Mutating a minibinder against a pentapeptide repeat protein

The starting design is a helical minibinder of 66 residues that lays its third helix across the strands and loops of its target, a pentapeptide repeat-containing protein from Fusobacteriota.

Target sequence: MWYMYYEDMIFSKEDFDLLTFENSEFFNCNFKNISFNSSNFSNTSFENCIFDSCHLTSVDLTDSKFVEVKFIKSELISLNFSNINTFVIEIEFEDSYLKYCDFAKLNLTKTKFTSSILKECIFLETNLNKSDFSNTNLLGTTFENCNLENSNFKDAINYRINPLTNSIKGGKFSTSGLVGLLKEFNIKIV

Starting design: MTLEEIKRRLAEMTQSPDLSIEALEEILRAAEEMADENDDGIIFTAEEKRKIRSLRQRLDKKEAAQ

Predicted complex (target, then binder):
């Protein structure tokens, strides 16, 4: 099993075949325009890294570490974040497309998902206190038994959040999106 | 296939190590059709939705290996 350490590097799609992602460490690295289709990130640490315009589909994240990691303008499909290393989690998503991603049972306080599409994602028993979902499209995304206290949903659309099973105290919601808090009551809105 | 049968198969299949592409496609299509018929898939709990996501990830990996 190979181990690699990469520091202060910028990688592009031409570099992909030269990289080892399992049991490796990336520090201060920038990944630009790379597709990580079915890659194995297991036991790999990313610290102070940026994934810019990347595509991650069905990537194995088991025991991976994300500390000060940002995904910008990236596509993340069918990723299970619930089995990452939980000692310290610092992840941001901006202008990104997430679909079928699982964030169950994580501490994601103050996590930013700004201006992103989260389609059919799952937040179950997730601590999202003070998280930022501003300008998101949350179509089909599930929130169940989450702490959403003081979270920001300004200009978020298509969310469905049951206030009886999620804590929303101090949350920010645009007037136009308030119906998303009422869906579980099966009311008629005229 | 009934909703109860879909839920039972999801539980069994997530524990099975060797699943064909055809078996994964069948159950995922059935679950998607059931969710479409019942508005937003509210008929599945978060845990059941996680099982669906797990099986989809396995399907995507198998298709990428072809």

Along that helix, A46 rests on the target's L124 and E144, R50 and R53 form salt bridges with its D102 and E120, and D60 hydrogen-bonds to its S58 and S78. Every structure and outcome here is computed, not measured in a laboratory. Each variant is made from the running best, and its mutations carry forward only if it ranks higher.

1. Binder R53 pairs with target E120, and both R53 and R56 lean on target Y100. Does R53G/R56W make a better binder? Result: No, a far worse one is predicted, with no reliable pose. Glycine may cost both a salt bridge and helix stability, but its effect cannot be separated from tryptophan's.

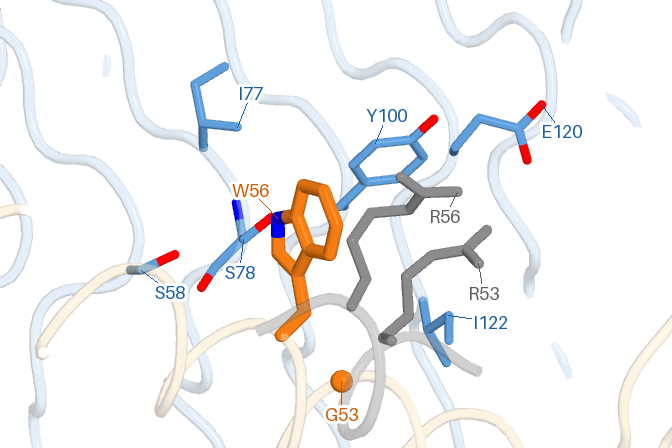
R53G/R56W laid onto the earlier pose near target Y100 and E120, with old side chains gray, new ones orange and target residues blue. Throughout, dashed lines are the polar contacts of just the one model drawn; the text counts only contacts that most of the models share.

2. Binder Q57 rests against target S58. Is Q57S likely to reinforce the interaction? Result: No, it is likely left as is. Serine finds no steady partner and binder R56 leaves target Y100, suggesting that neither contact matters much here.

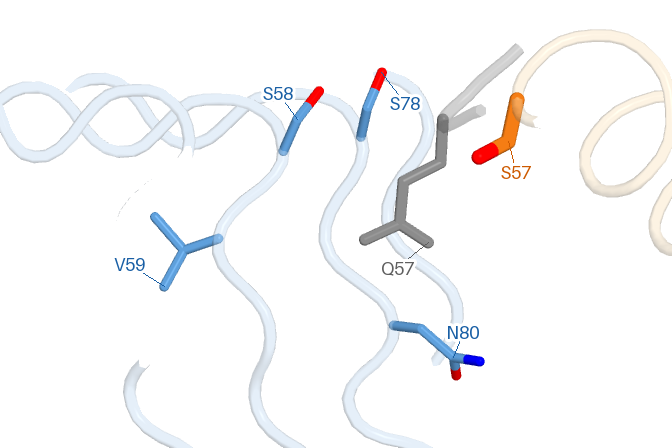
Q57S near target S58, S78 and N80.

3. Binder E47 touches target L124, and R56 touches target Y100. How should E47V/R56M rank against the running best? Result: About level in predicted binding. V47 has no lasting contact, and M56 meets target S78. The pose shifts, and binder E32 and K49 gain salt bridges to target K99 and E120, perhaps offsetting the contacts that binder A46 loses.

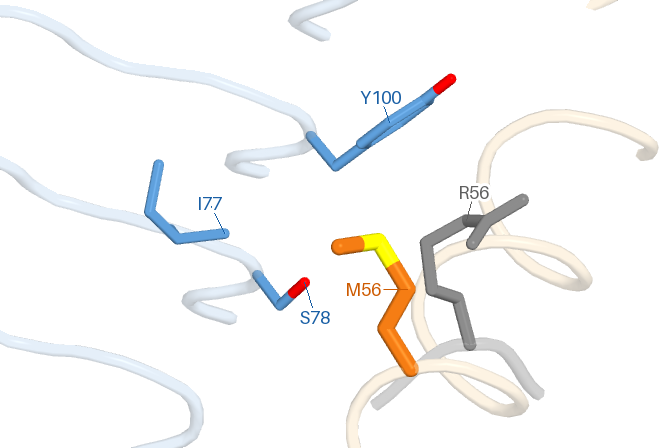
R56M near target I77, S78 and Y100.

4. Binder T45, in a loop, grazes target E144, while E47 lies on target L124. How does T45R/E47Y change binding? Result: Predicted binding stays much the same. R45 pairs with E144, and Y47 keeps L124 while hydrogen-bonding to target E125, though binder R56 leaves target Y100. The new polar bonds may only repay the cost of shedding water.

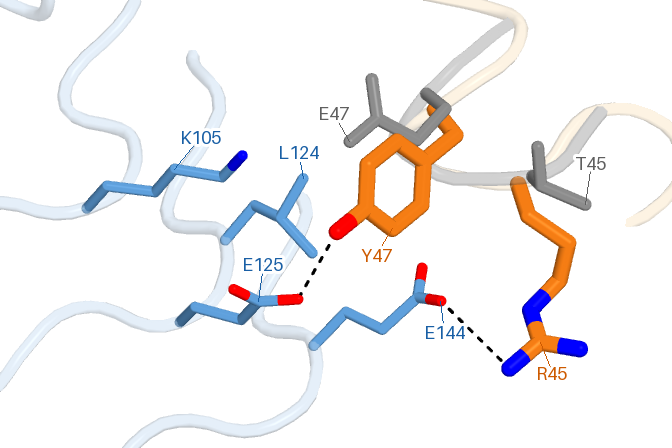
T45R/E47Y near target L124, E125 and E144.

5. Binder E32, in helix 2, has no steady partner, and D60 hydrogen-bonds to target S58 and S78. Does E32D/D60H improve the binder? Result: Yes, it is predicted to, and this becomes the running best. D32 forms a salt bridge with target K99, while H60 only skims the surface. In a shifted pose, binder L28, A35 and D39 reach target Y100, L139 and K183 respectively, and A46 leaves target L124 and E144. Engaging helix 2 may explain the gain, though neither mutation is isolated.

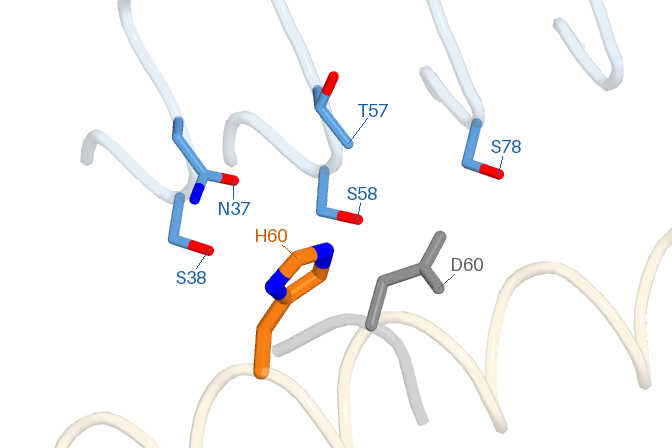
D60H near target S38, T57, S58 and S78.

6. Binder D36, in helix 2, just brushes target L139. Is D36K likely to strengthen the interaction? Result: No, it is likely undermined severely, and no dependable pose emerges. So light a contact cannot explain this, but the reversed charge may repel target lysines.

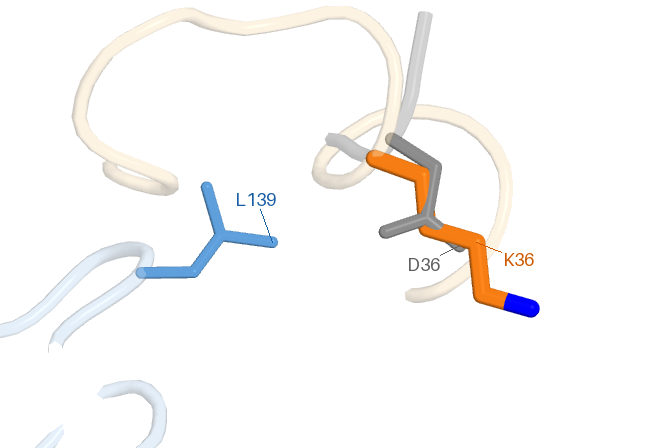
D36K laid onto the earlier pose beside target L139.

7. Binder I42 nestles from its loop against target G140 and R160. Where should I42Y rank? Result: Below the running best in predicted binding. Its placement is uncertain, possibly because the ring is too bulky for a spot against the target's backbone.

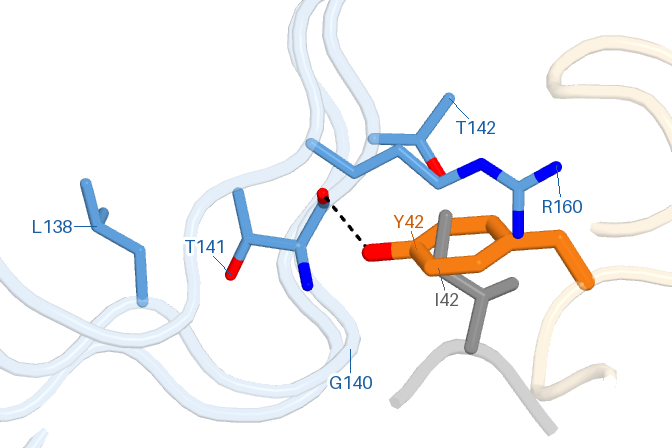
I42Y near target G140, T142 and R160.

8. Binder I52, in helix 3, sits on target Y100. What does I52W do to binding? Result: It erodes predicted binding. Tryptophan holds no steady contact, and the pose moves. The binder's loop gains contacts with target G140 and T142, but its L28 and A35 lose target Y100 and L139. The larger side chain probably fits the earlier arrangement poorly.

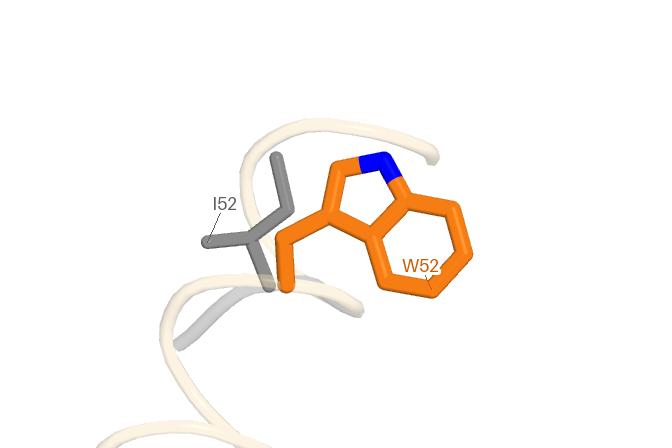
I52W, with the old binder laid onto the new pose.

9. Binder A46, early in helix 3, now touches target I122. Does A46I make a better binder? Result: Yes, a far better one by prediction, and it becomes the running best. Isoleucine spans target I122, L124 and T142, and binder H60 settles on target T57. The branched side chain probably buries a largely hydrophobic strand surface that alanine leaves exposed.

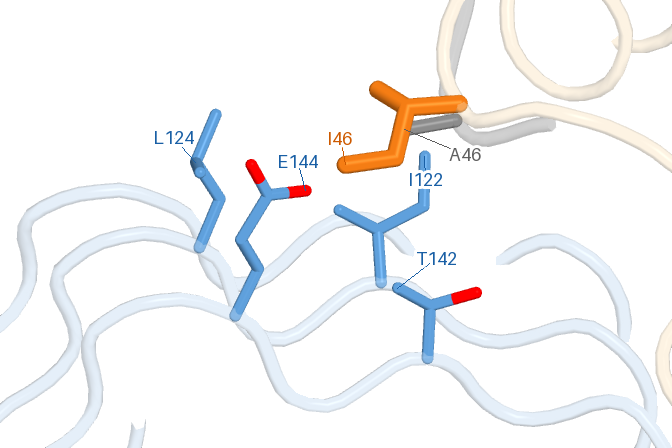
A46I near target I122, L124, T142 and E144.

10. Binder H60 lies against target T57. Is H60D likely to reinforce the interaction? Result: No, it is likely about unchanged, so H60 stays. Aspartate hydrogen-bonds to target S58, and binder D36 pairs with target K119, but binder L28 and D39 lose their holds on target Y100 and K183. Gains and losses appear to cancel.

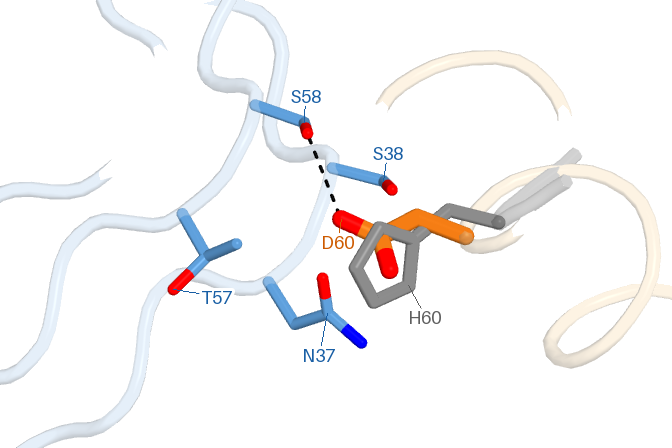
H60D near target N37, S38, T57 and S58.

11. Binder loop residue F44 grazes target Y100 and E120, while R53 now meets target S78 and N80 and pairs with D102. How should F44I/R53W rank? Result: Far below the running best in predicted binding, without a trustworthy pose. Losing the salt bridge is a plausible cause, though F44I may contribute.

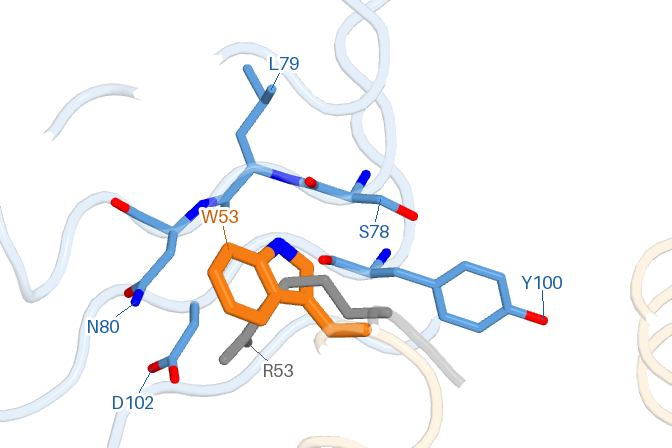
R53W near target S78, N80 and D102.

12. Binder R50 pairs with target D102 and leans on target I122. How does R50N affect binding? Result: It is predicted to weaken it. Asparagine hardly reaches either partner, and binder K49 leaves target Y100, although binder R53 now presses on D102. Lost length and charge probably both count.

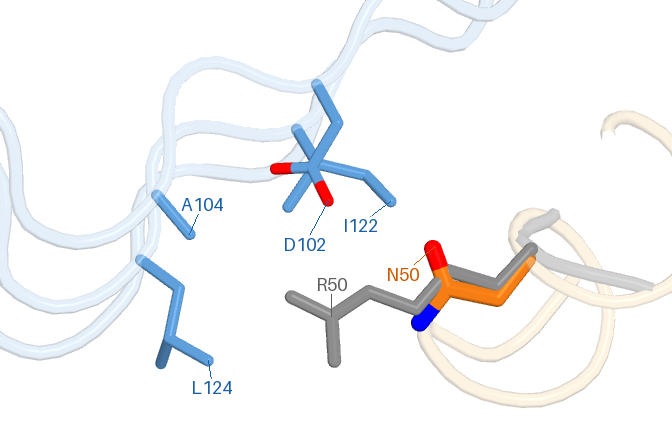
R50N near target D102 and I122.

13. Does R50I, giving binder R50's place beside target D102 and I122 to a hydrophobic residue, make a better binder? Result: No, a worse one is predicted. Isoleucine also scarcely reaches them, and binder K49 again loses target Y100. Hydrophobicity seems no substitute for a long, positive side chain.

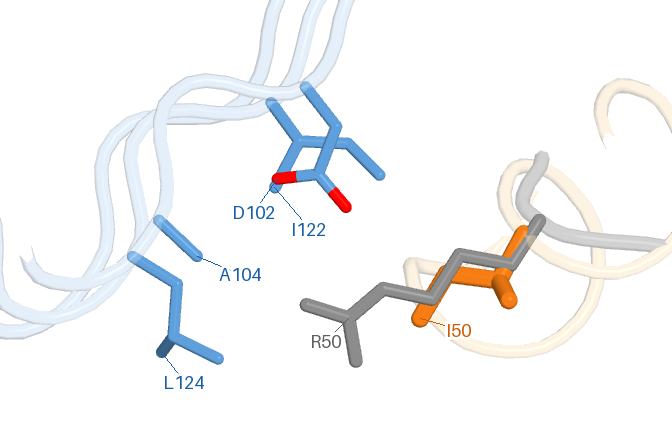
R50I near target D102 and I122.

14. Binder F44 skims target Y100 and E120, while R56 touches target I77 and hydrogen-bonds to S78. Is F44Y/R56Y likely to strengthen the interaction? Result: No, it is likely undermined. Y44 rests on E120 and Y56 spreads over target T57, I77, S78 and Y100, while binder K49 loses Y100. The broader contacts do not explain the decline.

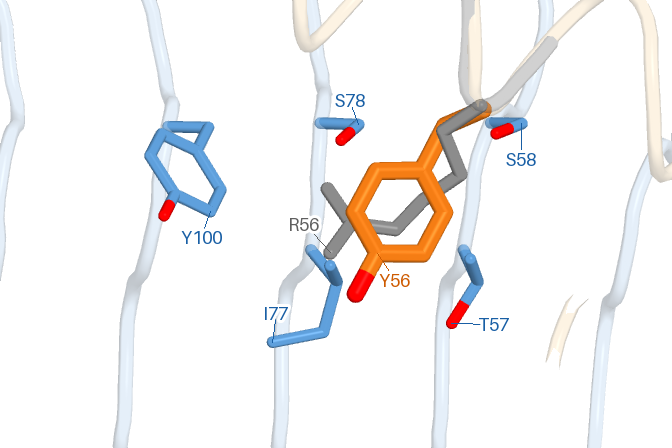
R56Y near target T57, I77, S78 and Y100.

15. Binder loop residue D39 hydrogen-bonds through its backbone to target K183, and H60 touches target T57. Where should D39P/H60D rank? Result: Above the running best in predicted binding, so both mutations carry forward. P39 only brushes target L139 and N158, while D60 hydrogen-bonds to target S38 and S58. Binder D36 pairs with target K119 and I46 reaches target E144, though some other contacts lapse. Since H60D alone ranks level, proline probably supplies or enables the gain, perhaps by stiffening the loop.

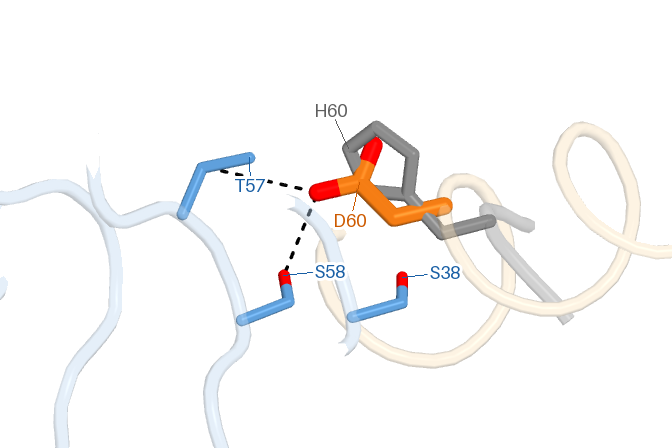
H60D near target S38, T57 and S58.

16. Binder P39 lightly touches target L139 and N158, and R53 lies on target S78 and N80 while pairing with D102. What does P39S/R53Q do to binding? Result: It sharply erodes predicted binding. S39 has no steady partner. Q53 keeps S78 and hydrogen-bonds to the backbone of target Y100, but forms no salt bridge. Lost charge, a looser loop or both may be responsible.

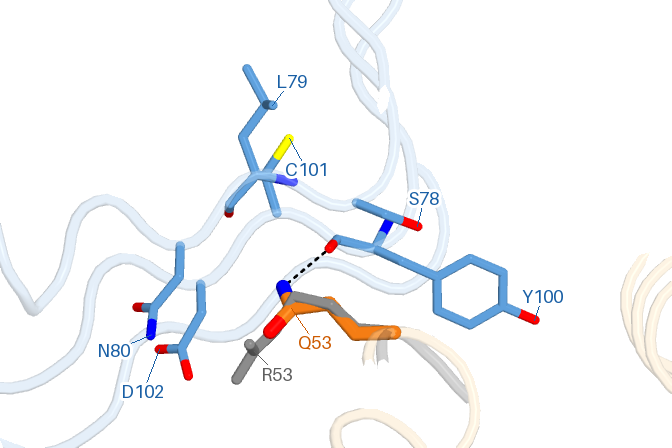
R53Q near target S78, Y100 and D102.

17. Binder R50 pairs with target D102, while Q57 touches target S58 and hydrogen-bonds to the backbone of S78. Does R50Q/Q57E improve the binder? Result: No, it is predicted to bind worse. Q50 hydrogen-bonds to D102 and meets target I122, while E57 keeps S58 but loses the backbone bond. A neutral side chain may again serve D102 less well, though Q57E could share the blame.

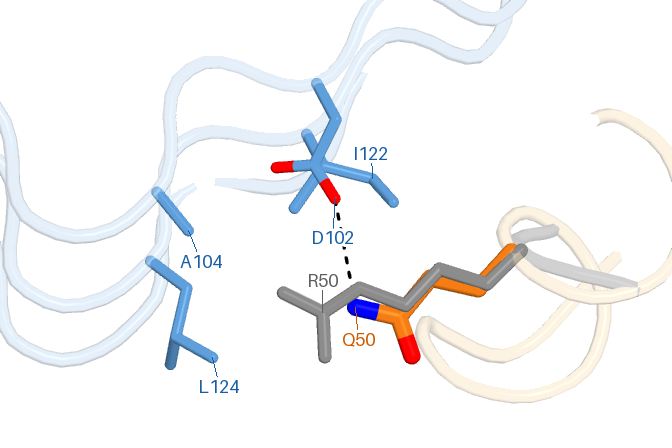
R50Q near target D102 and I122.

The best design overall is variant 15, which has a confidently modelled interface and ranks far above the start in predicted binding. It carries E32D/D39P/A46I, with position 60 back at aspartate.

Final design: MTLEEIKRRLAEMTQSPDLSIEALEEILRAADEMADENPDGIIFTIEEKRKIRSLRQRLDKKEAAQ

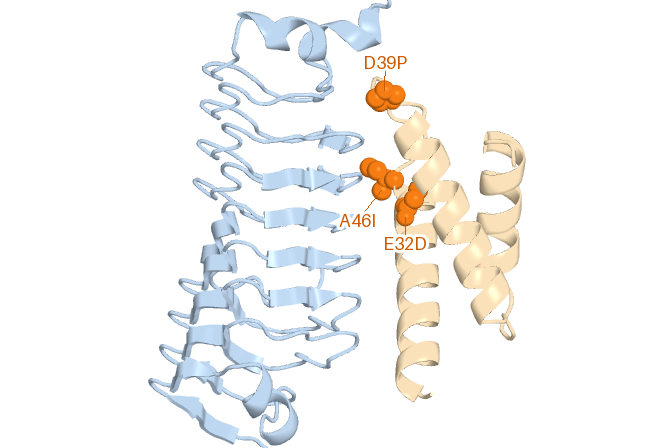
The final complex, with the target pale blue, the binder pale orange and side chains that differ from the start as orange spheres.

What does this target want from a binder? The predictions favor a helix with isoleucine at 46 covering target I122, L124 and T142, followed by long, positive side chains: K49 for target E120, and R50 and R53 for target D102. The case for R53 rests on double mutations, all predicted to bind far worse.

Around that core, they favor aspartates at binder positions 32 and 36 facing target K99 and K119, isoleucines at 42 and 52 against target R160 and Y100, and probably proline at 39. Binder positions 47, 57 and 60 appear more tolerant. The predictions argue against large aromatics at 42 or 52, lysine at 36, and giving up the arginine at either 50 or 53.